Substitutions in a nanobody against a Gulosibacter hydrolase

The starting design is a 124-residue nanobody modelled against helices and adjoining loops of a HAD-IA family hydrolase from Gulosibacter. The structures are computed, and every effect on binding comes from a calculated assessment of the interface, not from an experiment.

Target sequence: MLDLTVSGLLLDMDGTLVDSNALVEKIWQEFAHRHGLELASILEVSHGRPSIDTVREFLPDADAATHWEERNWIEAQGLASTDGVVEIPGAAEFMTRVDALGIPVSIVTSAPRDLAIKRFDAAGVPFPANAITADDITTGKPDPQPFALGAQLLGLPAGVCAAFEDSGAGLNSARGAGCAAVVVGSYDGPETIGLPRISNWDAVGLESAGEAFRVFTASEA

Starting design, numbered sequentially rather than by an antibody scheme: EVQLVESGGGVVQPGRSLRLSCAASGFTISSYNMHWVRQAPGKGLEWIGNIYRRGKTVYNPSLKSLVTISRDDSTNTLYLQMNSLRAEDTAIYYCARNDGPFFSDRILAGLDSWGKGTLVTVSS

Here is the predicted structure of the unmutated complex.
Amino acid sequence: MLDLTVSGLLLDMDGTLVDSNALVEKIWQEFAHRHGLELASILEVSHGRPSIDTVREFLPDADAATHWEERNWIEAQGLASTDGVVEIPGAAEFMTRVDALGIPVSIVTSAPRDLAIKRFDAAGVPFPANAITADDITTGKPDPQPFALGAQLLGLPAGVCAAFEDSGAGLNSARGAGCAAVVVGSYDGPETIGLPRISNWDAVGLESAGEAFRVFTASEA
Amino acid sequence: EVQLVESGGGVVQPGRSLRLSCAASGFTISSYNMHWVRQAPGKGLEWIGNIYRRGKTVYNPSLKSLVTISRDDSTNTLYLQMNSLRAEDTAIYYCARNDGPFFSDRILAGLDSWGKGTLVTVSS
């Protein structure tokens, strides 16, 4: 059950607005194979974080040049294909309603900007004016910086923003920044305890509430 | 050269339906995001909706229940189906191409090629 009155929205991309899990998993599978690593170990920690952080964690003995070469390879694989990239149900319609109501909104993603734009386009989800991407940050999720910068970009205190996330790292980042965090999807780790949840965007309503906006789950049809 | 030619406009009675066509030449319609836009007399441009290159459609929320966008790749043609037409739907209707991503805050600025438009007059 979701019912919040907020001044702005901070929205994750992967797993929140756009489903790229199949593509991302295939890329990490190839990375794991190339380096003799276990895919399951990588997938436990990689979701919602910048790929450079995951690369550093799993190649701790490599130098910085190697870390950036592998990160660049991962980006190139993601840019080379949008196979299997689709909308999280209702995301496109939600984004058009957000724009129609003039609700301040930013994407907050661990992905580079070019990759984020390509995935939105492939999924058929409109890309908003504002986005915090890997290109804008020095410390990625779960650090609060990405969501703090998102709120700052909107000119709003984090405490009046709702942040929508599907990952533990993302939820910790949003909460650490002071946002009202909302879980998207089925992730049920300890970071989700006490947080409102939506399965997808189909049942999410939006309406003006004076100078603020109400974001809520509608009754089942 | 890139060309977009709208057709199917005319005078229609309120409550009727109308299908507009946009014949594209000089490019493959399924390789681009394609849009419909209209301009009522004395008013600004109003975005109607878009069909992405992979076929997903997205509509202006105020028009969603009234319109359907489709595409026939074999004839390189874009369509706009309009239902339950009202006097306020009187406008010049344009099709347009977007050679980049769809940005919700600047939809019209992203449209790089436009047709000449076709006039629809809804009149009793």

The binder's Asn33, Tyr52 and Arg53 gather around target Asp121, while its Lys56 and Lys64 form salt bridges with target Glu87 and Glu93. Its CDR3 loop rests against target Ile117 and Asp99 and hydrogen-bonds to the backbone of target Phe127.

Would ordering Y52W with S104H give me a better binder than I have now? No, a far worse one is predicted. In the starting design, CDR2 Tyr52 lies against target Asp121 and Gly124, while CDR3 Ser104 touches target Asp99 and pairs its backbone with that of target Phe127. Larger rings may crowd these sites, but the mutant has no reliable pose to confirm it.

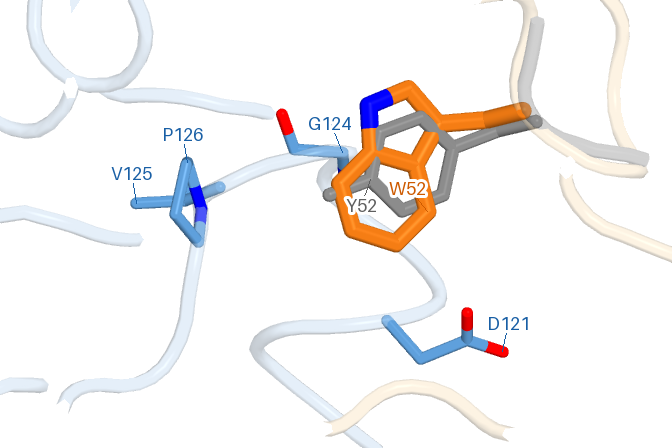
Y52W is shown with the old side chain in gray, the new one in orange, and target Asp121, Gly124, Val125 and Pro126 in blue. Throughout, dashed lines are the polar contacts of just the one model drawn; the discussion ignores those that don't recur across predictions.

How do V58N and P101I change affinity for the target? They are predicted to lower it sharply. CDR2 Val58 only grazes target Ala92, Thr96, Gly124 and Pro126, and CDR3 Pro101 rests on target Ile117. The mutant cannot be placed with confidence. An amide may suit that largely nonpolar patch poorly, or the loop may need proline's stiffness.

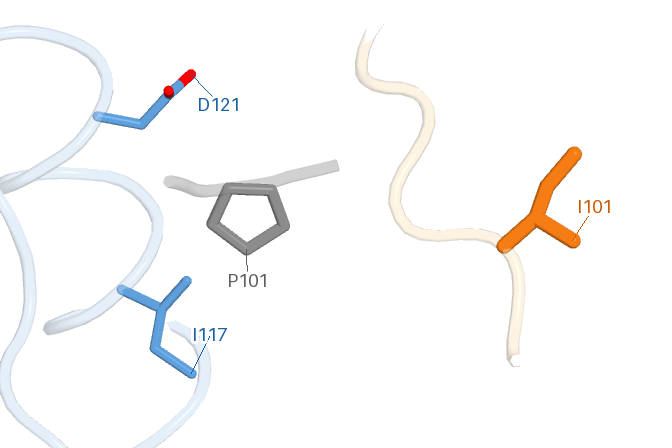
P101I is laid onto the earlier design's pose beside target Ile117 and Asp121.

Does Y52F leave binding unchanged? No, predicted binding goes up. The binder's tyrosine contacts target Asp121 and Gly124, whereas phenylalanine lies along Gly124, Val125 and Pro126. Removing the hydroxyl probably suits this nonpolar stretch of target loop while preserving the flat ring. This mutant becomes the best design so far.

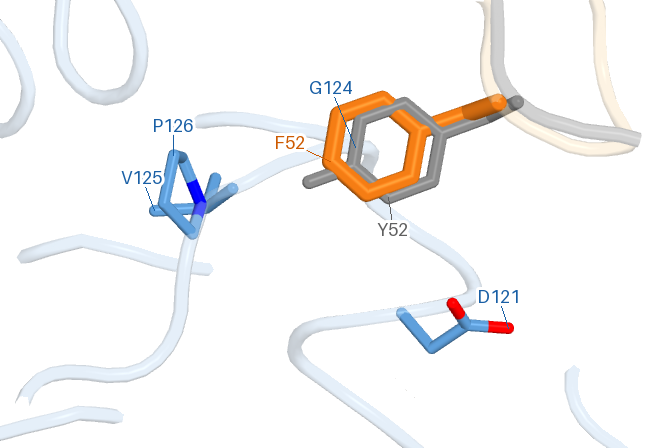
Y52F is shown with target Asp121, Gly124, Val125 and Pro126.

Can you tell me whether S31D with R54N damages the interface? No, the pair is expected to benefit binding, and both are carried forward. CDR2 Arg54 hydrogen-bonds to the target backbone at Thr82 and Val85 and leans on Ala122, while the shorter asparagine bonds to the Ala122 backbone. CDR1 position 31 has no lasting target contact as either serine or aspartate. These contacts neither explain the gain nor show which substitution supplies it.

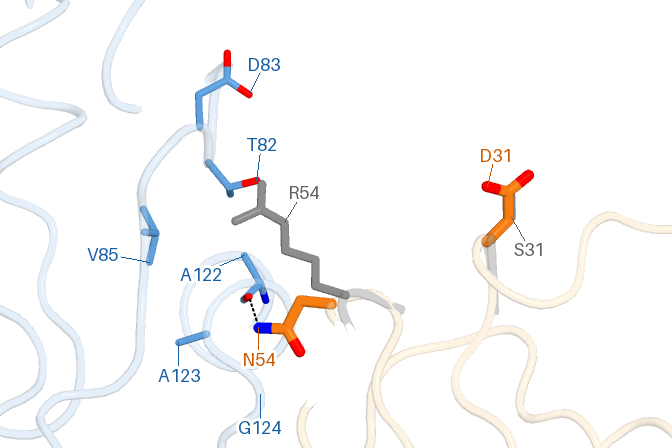
R54N and S31D are shown with target residues including Thr82, Val85 and Ala122.

What do N54M and F103W do to the binder's affinity? They lower the computed affinity greatly and leave no dependable pose. Methionine cannot reproduce the side-chain hydrogen bond from binder Asn54 to the backbone of target Ala122. Tryptophan may also be too large where CDR3 Phe103 meets target Ile117 and Phe127. Either could be responsible.

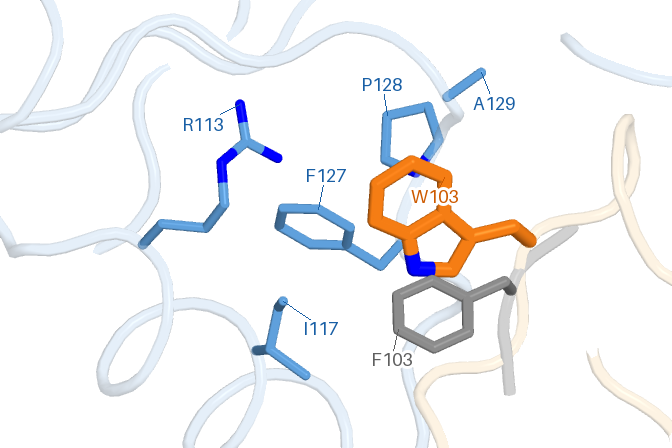
F103W is shown with target Arg113, Ile117, Phe127, Pro128 and Ala129.

Would ordering N54R, D105I and A109R together give me a better binder? Yes, a better one is predicted, and it becomes the best design so far. The binder's restored Arg54 hydrogen-bonds to the backbones of target Val85 and Ala122. In CDR3, Asp105 touches target Ala129, whereas Ile105 sits against the target helix at Thr96, Asp99 and Ala100, its backbone bonding to Asp99. A nonpolar side chain plausibly fits there better than a second acid. Binder position 109 has no steady contact before or after.

The pose also shifts. Binder Trp47 meets target Thr96, binder Arg53 settles against target Asp121, and binder Lys56 bonds to the backbone of target Gly124. Meanwhile, the binder's Val58 and Phe102 leave target Pro126, and its Pro61 leaves target Ala100. This mutant alone cannot apportion the credit.

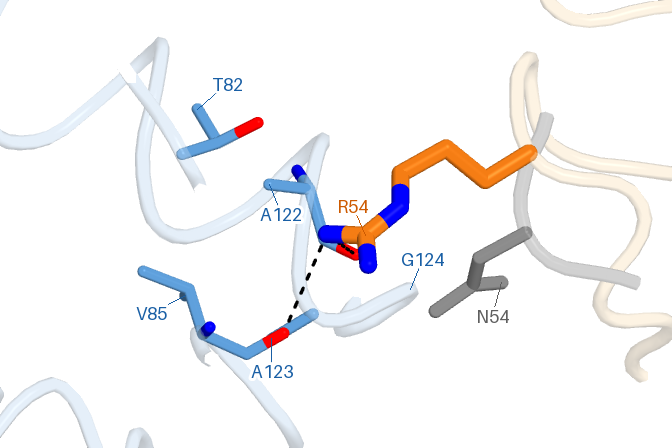
N54R is shown with target Thr82, Val85, Ala122, Ala123 and Gly124.

How do P101W and I105R change affinity? They are expected to lower it steeply, and no convincing pose emerges. Tryptophan replaces the binder's compact proline beside target Ile117, and a long, charged arginine replaces its isoleucine against target Thr96, Asp99 and Ala100. Arginine could in principle pair with that aspartate, but lost nonpolar contact or a reshaped CDR3 may outweigh any attraction.

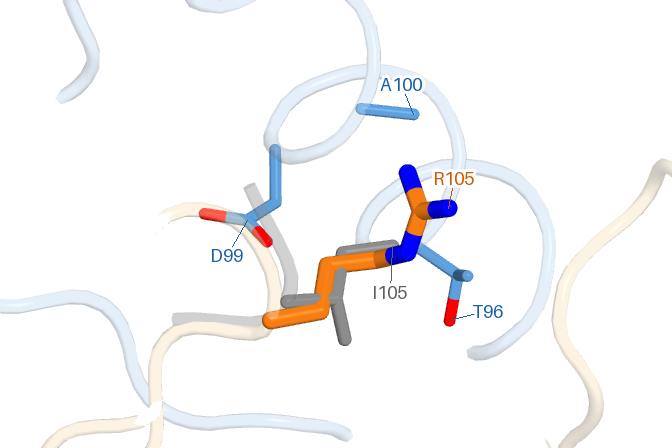
I105R is shown with target Thr96, Asp99 and Ala100.

Does N33K leave binding unchanged? Yes, predicted binding is about the same. CDR1 Asn33 hydrogen-bonds to target Asp121, while lysine only brushes it, and the backbone bond from binder Arg106 to target Asp99 also disappears. The contacts do not explain why these losses cost so little, though they show that a nearby opposite charge need not form a salt bridge. The binder keeps Asn33.

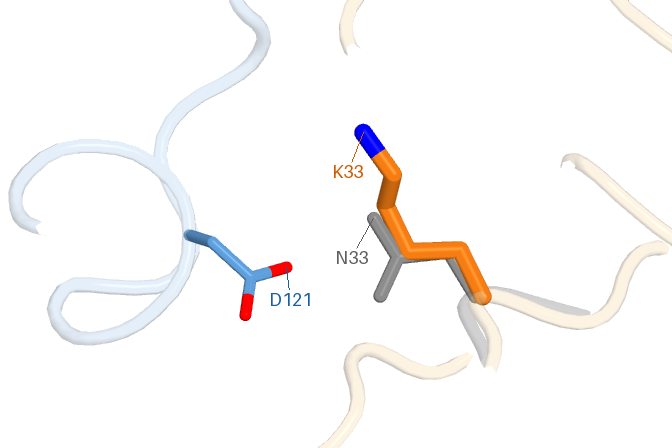
N33K is shown with target Asp121.

Can you tell me whether F52T with P101M damages the interface? Yes, modelled binding suffers badly, and the mutant's placement is uncertain. Binder Phe52 now spans target Asp121, Gly124, Val125 and Pro126, a surface that threonine is probably too small to cover. Methionine also removes the binder's rigid proline beside target Ile117, so the blame may be shared.

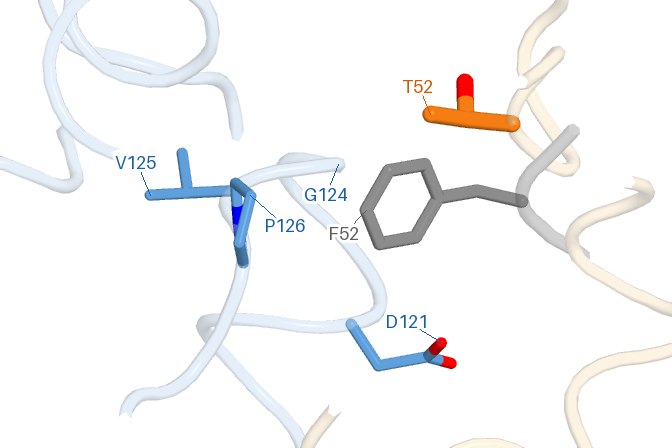
F52T is shown with target Asp121, Gly124, Val125 and Pro126.

What do F103P and R106V do to affinity? They are predicted to lower it. Binder Phe103 only skims target Phe127 in the best design so far, and proline makes no steady contact. CDR3 Arg106 lies against target Ala100 and Gly102 and bonds through its backbone to Asp99, whereas valine merely grazes that aspartate. Binder Phe102 trades target Pro128 and Ala129 for Pro126, and binder Lys56 loses its bond to target Gly124. The pair seems to disturb how the loops sit.

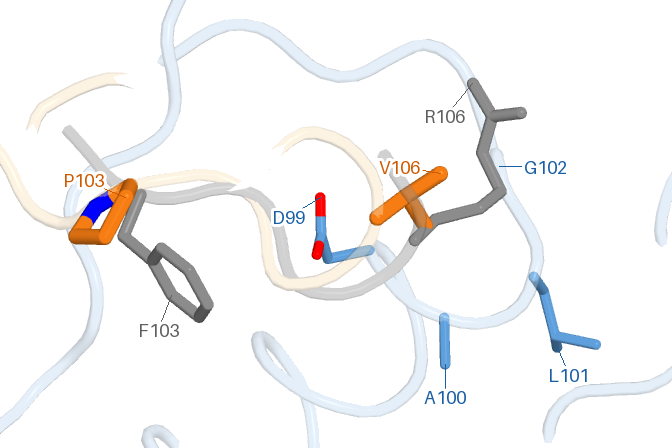
R106V and F103P are shown with target Asp99, Ala100, Leu101 and Gly102.

Would ordering F52L with R53Y give me a better binder? No, the prediction is a much worse one, without a trustworthy pose. Leucine keeps binder position 52 nonpolar but lacks the flat ring that lies along target Gly124 to Pro126. Tyrosine cannot replace the salt bridge from CDR2 Arg53 to target Asp121. Shape, charge or both may account for the drop.

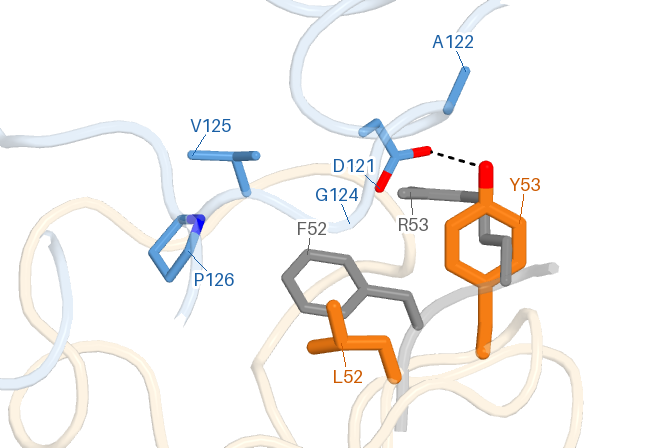
F52L and R53Y are shown with target Asp121, Ala122, Gly124, Val125 and Pro126.

How does R54N alone change affinity? It lowers the predicted affinity greatly. The binder's asparagine keeps a hydrogen bond to the backbone of target Ala122 but loses arginine's packing there and its bond to target Val85. Binder Lys56 also loses its bond to target Gly124. The same substitution is part of a favorable pair earlier, so arginine's reach may matter more in the shifted pose, or S31D may supply that earlier gain.

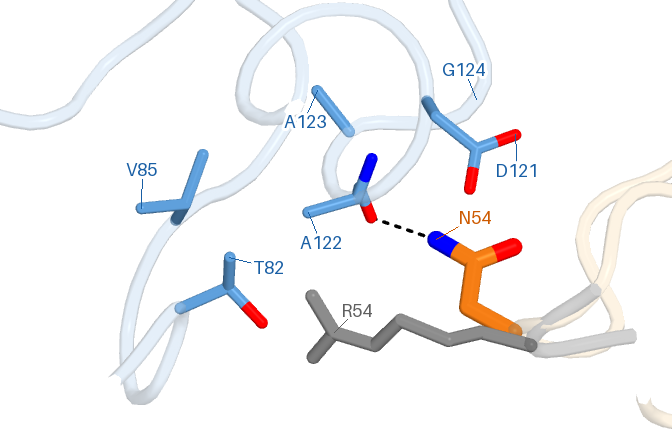
R54N is shown with target residues including Thr82, Val85, Ala122 and Gly124.

Do N33G, K56A and I105W leave binding unchanged? No, computed binding falls a long way, and no pose is credible. Glycine removes the binder side chain that bonds to target Asp121. Alanine removes CDR2 Lys56's salt bridge with target Glu87 and its hydrogen bond to target Gly124. Tryptophan may overfill the space that binder Ile105 occupies against the target helix. Their separate costs are unknown.

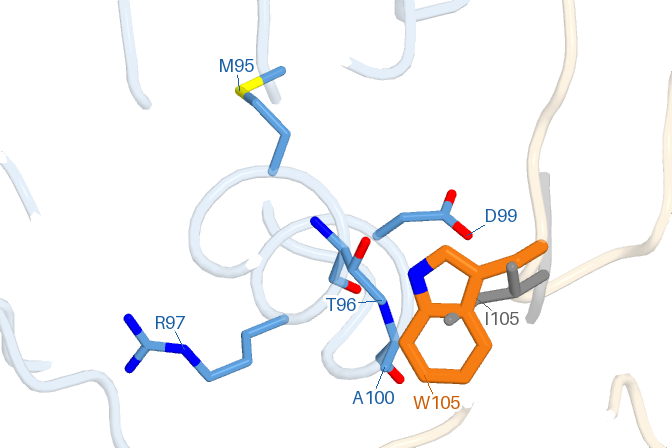
I105W is laid onto the earlier design's pose beside target residues including Thr96, Asp99 and Ala100.

Can you tell me whether R106D damages the interface? Yes, binding is expected to suffer severely. Binder Arg106 lies over target Ala100 and Gly102, with its backbone bonded to Asp99. Aspartate is much shorter and brings a negative charge near that target acid. Repulsion and lost packing are plausible causes, though the mutant yields no reliable pose to inspect.

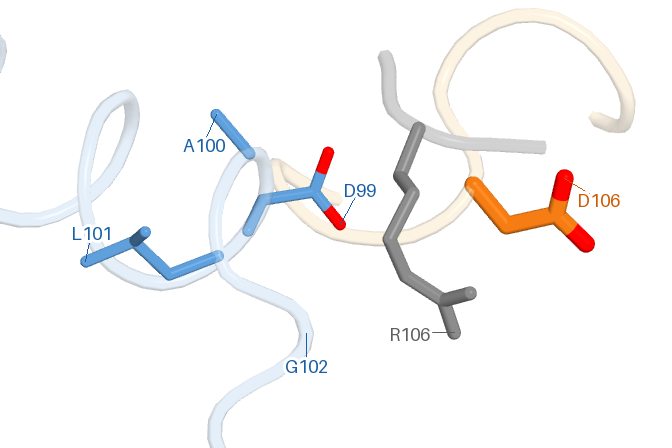
R106D is laid onto the earlier design's pose beside target Asp99, Ala100, Leu101 and Gly102.

What do S104R and R106Y do to affinity? They lower the modelled affinity sharply and leave the pose unresolved. The binder's small Ser104 now hydrogen-bonds to target Asp99, and arginine may not fit there despite its complementary charge. Tyrosine at binder position 106 puts a stiff, neutral ring where a flexible, charged chain meets target Ala100 and Gly102.

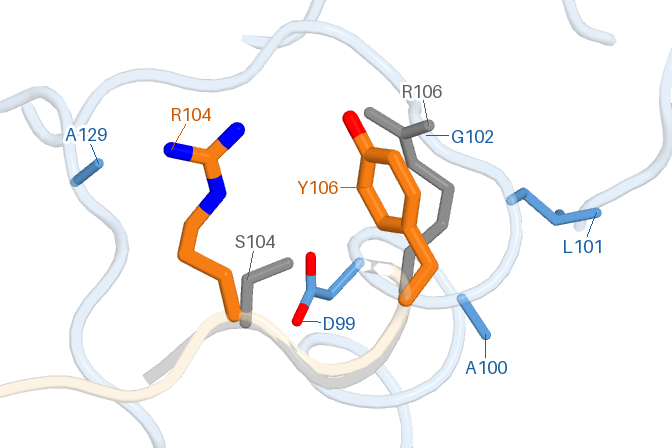
R106Y and S104R are shown with target Asp99, Ala100, Leu101, Gly102 and Ala129.

Would ordering R106K give me a better binder? No, a worse one is predicted. Lysine keeps the charge but makes only glancing contact with target Asp99 through Gly102, losing arginine's packing and backbone hydrogen bond. Binder Ile105 also loses its hold on target Ala100. The drop is smaller than with aspartate, suggesting that positive charge helps but that arginine's length and flat tip matter too.

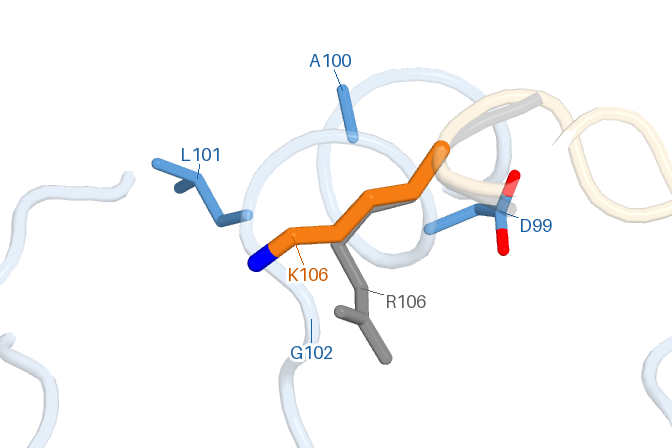
R106K is shown with target Asp99, Ala100, Leu101 and Gly102.

The best design overall carries S31D, Y52F, D105I and A109R, with binder position 54 back at arginine. Its predicted binding is far better than that of the starting design, and its interface is modelled with moderate confidence.

Final sequence: EVQLVESGGGVVQPGRSLRLSCAASGFTISDYNMHWVRQAPGKGLEWIGNIFRRGKTVYNPSLKSLVTISRDDSTNTLYLQMNSLRAEDTAIYYCARNDGPFFSIRILRGLDSWGKGTLVTVSS

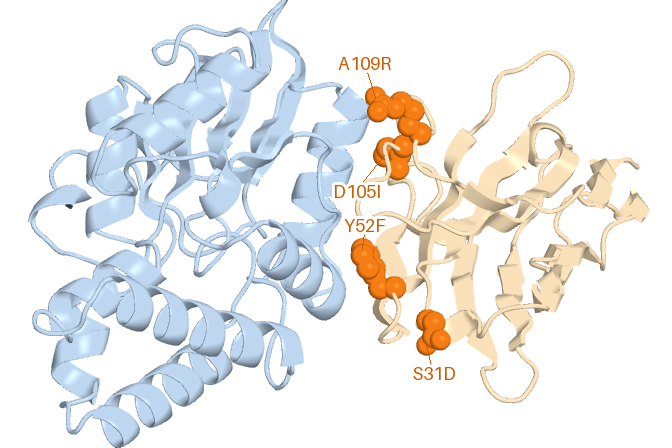
The whole final complex shows the target in pale blue and the binder in pale orange, with side chains that differ from the start as orange spheres.

What does this target want from a binder? Around target Asp121 to Pro126, the predictions favor a CDR2 with phenylalanine at 52 for flat nonpolar contact and, in the final pose, arginine at 54 to reach the target backbone. The favored design also keeps salt bridges from its Arg53, Lys56 and Lys64 to target Asp121, Glu87 and Glu93, though none is tested alone. Along target Thr96 to Gly102, the predictions favor a CDR3 with a small polar serine at 104, a nonpolar isoleucine at 105 and, most clearly, arginine at 106. Binder position 33 tolerates lysine, and its Asp31 and Arg109 have no demonstrated role.

The predictions argue against asparagine at binder position 54 in the final pose, and against lysine or especially aspartate at 106. They also disfavor replacing the binder's Pro101, losing its ring at 52, or adding bulk at 52 or 103 to 105, although those warnings rest on mutants with several substitutions at once.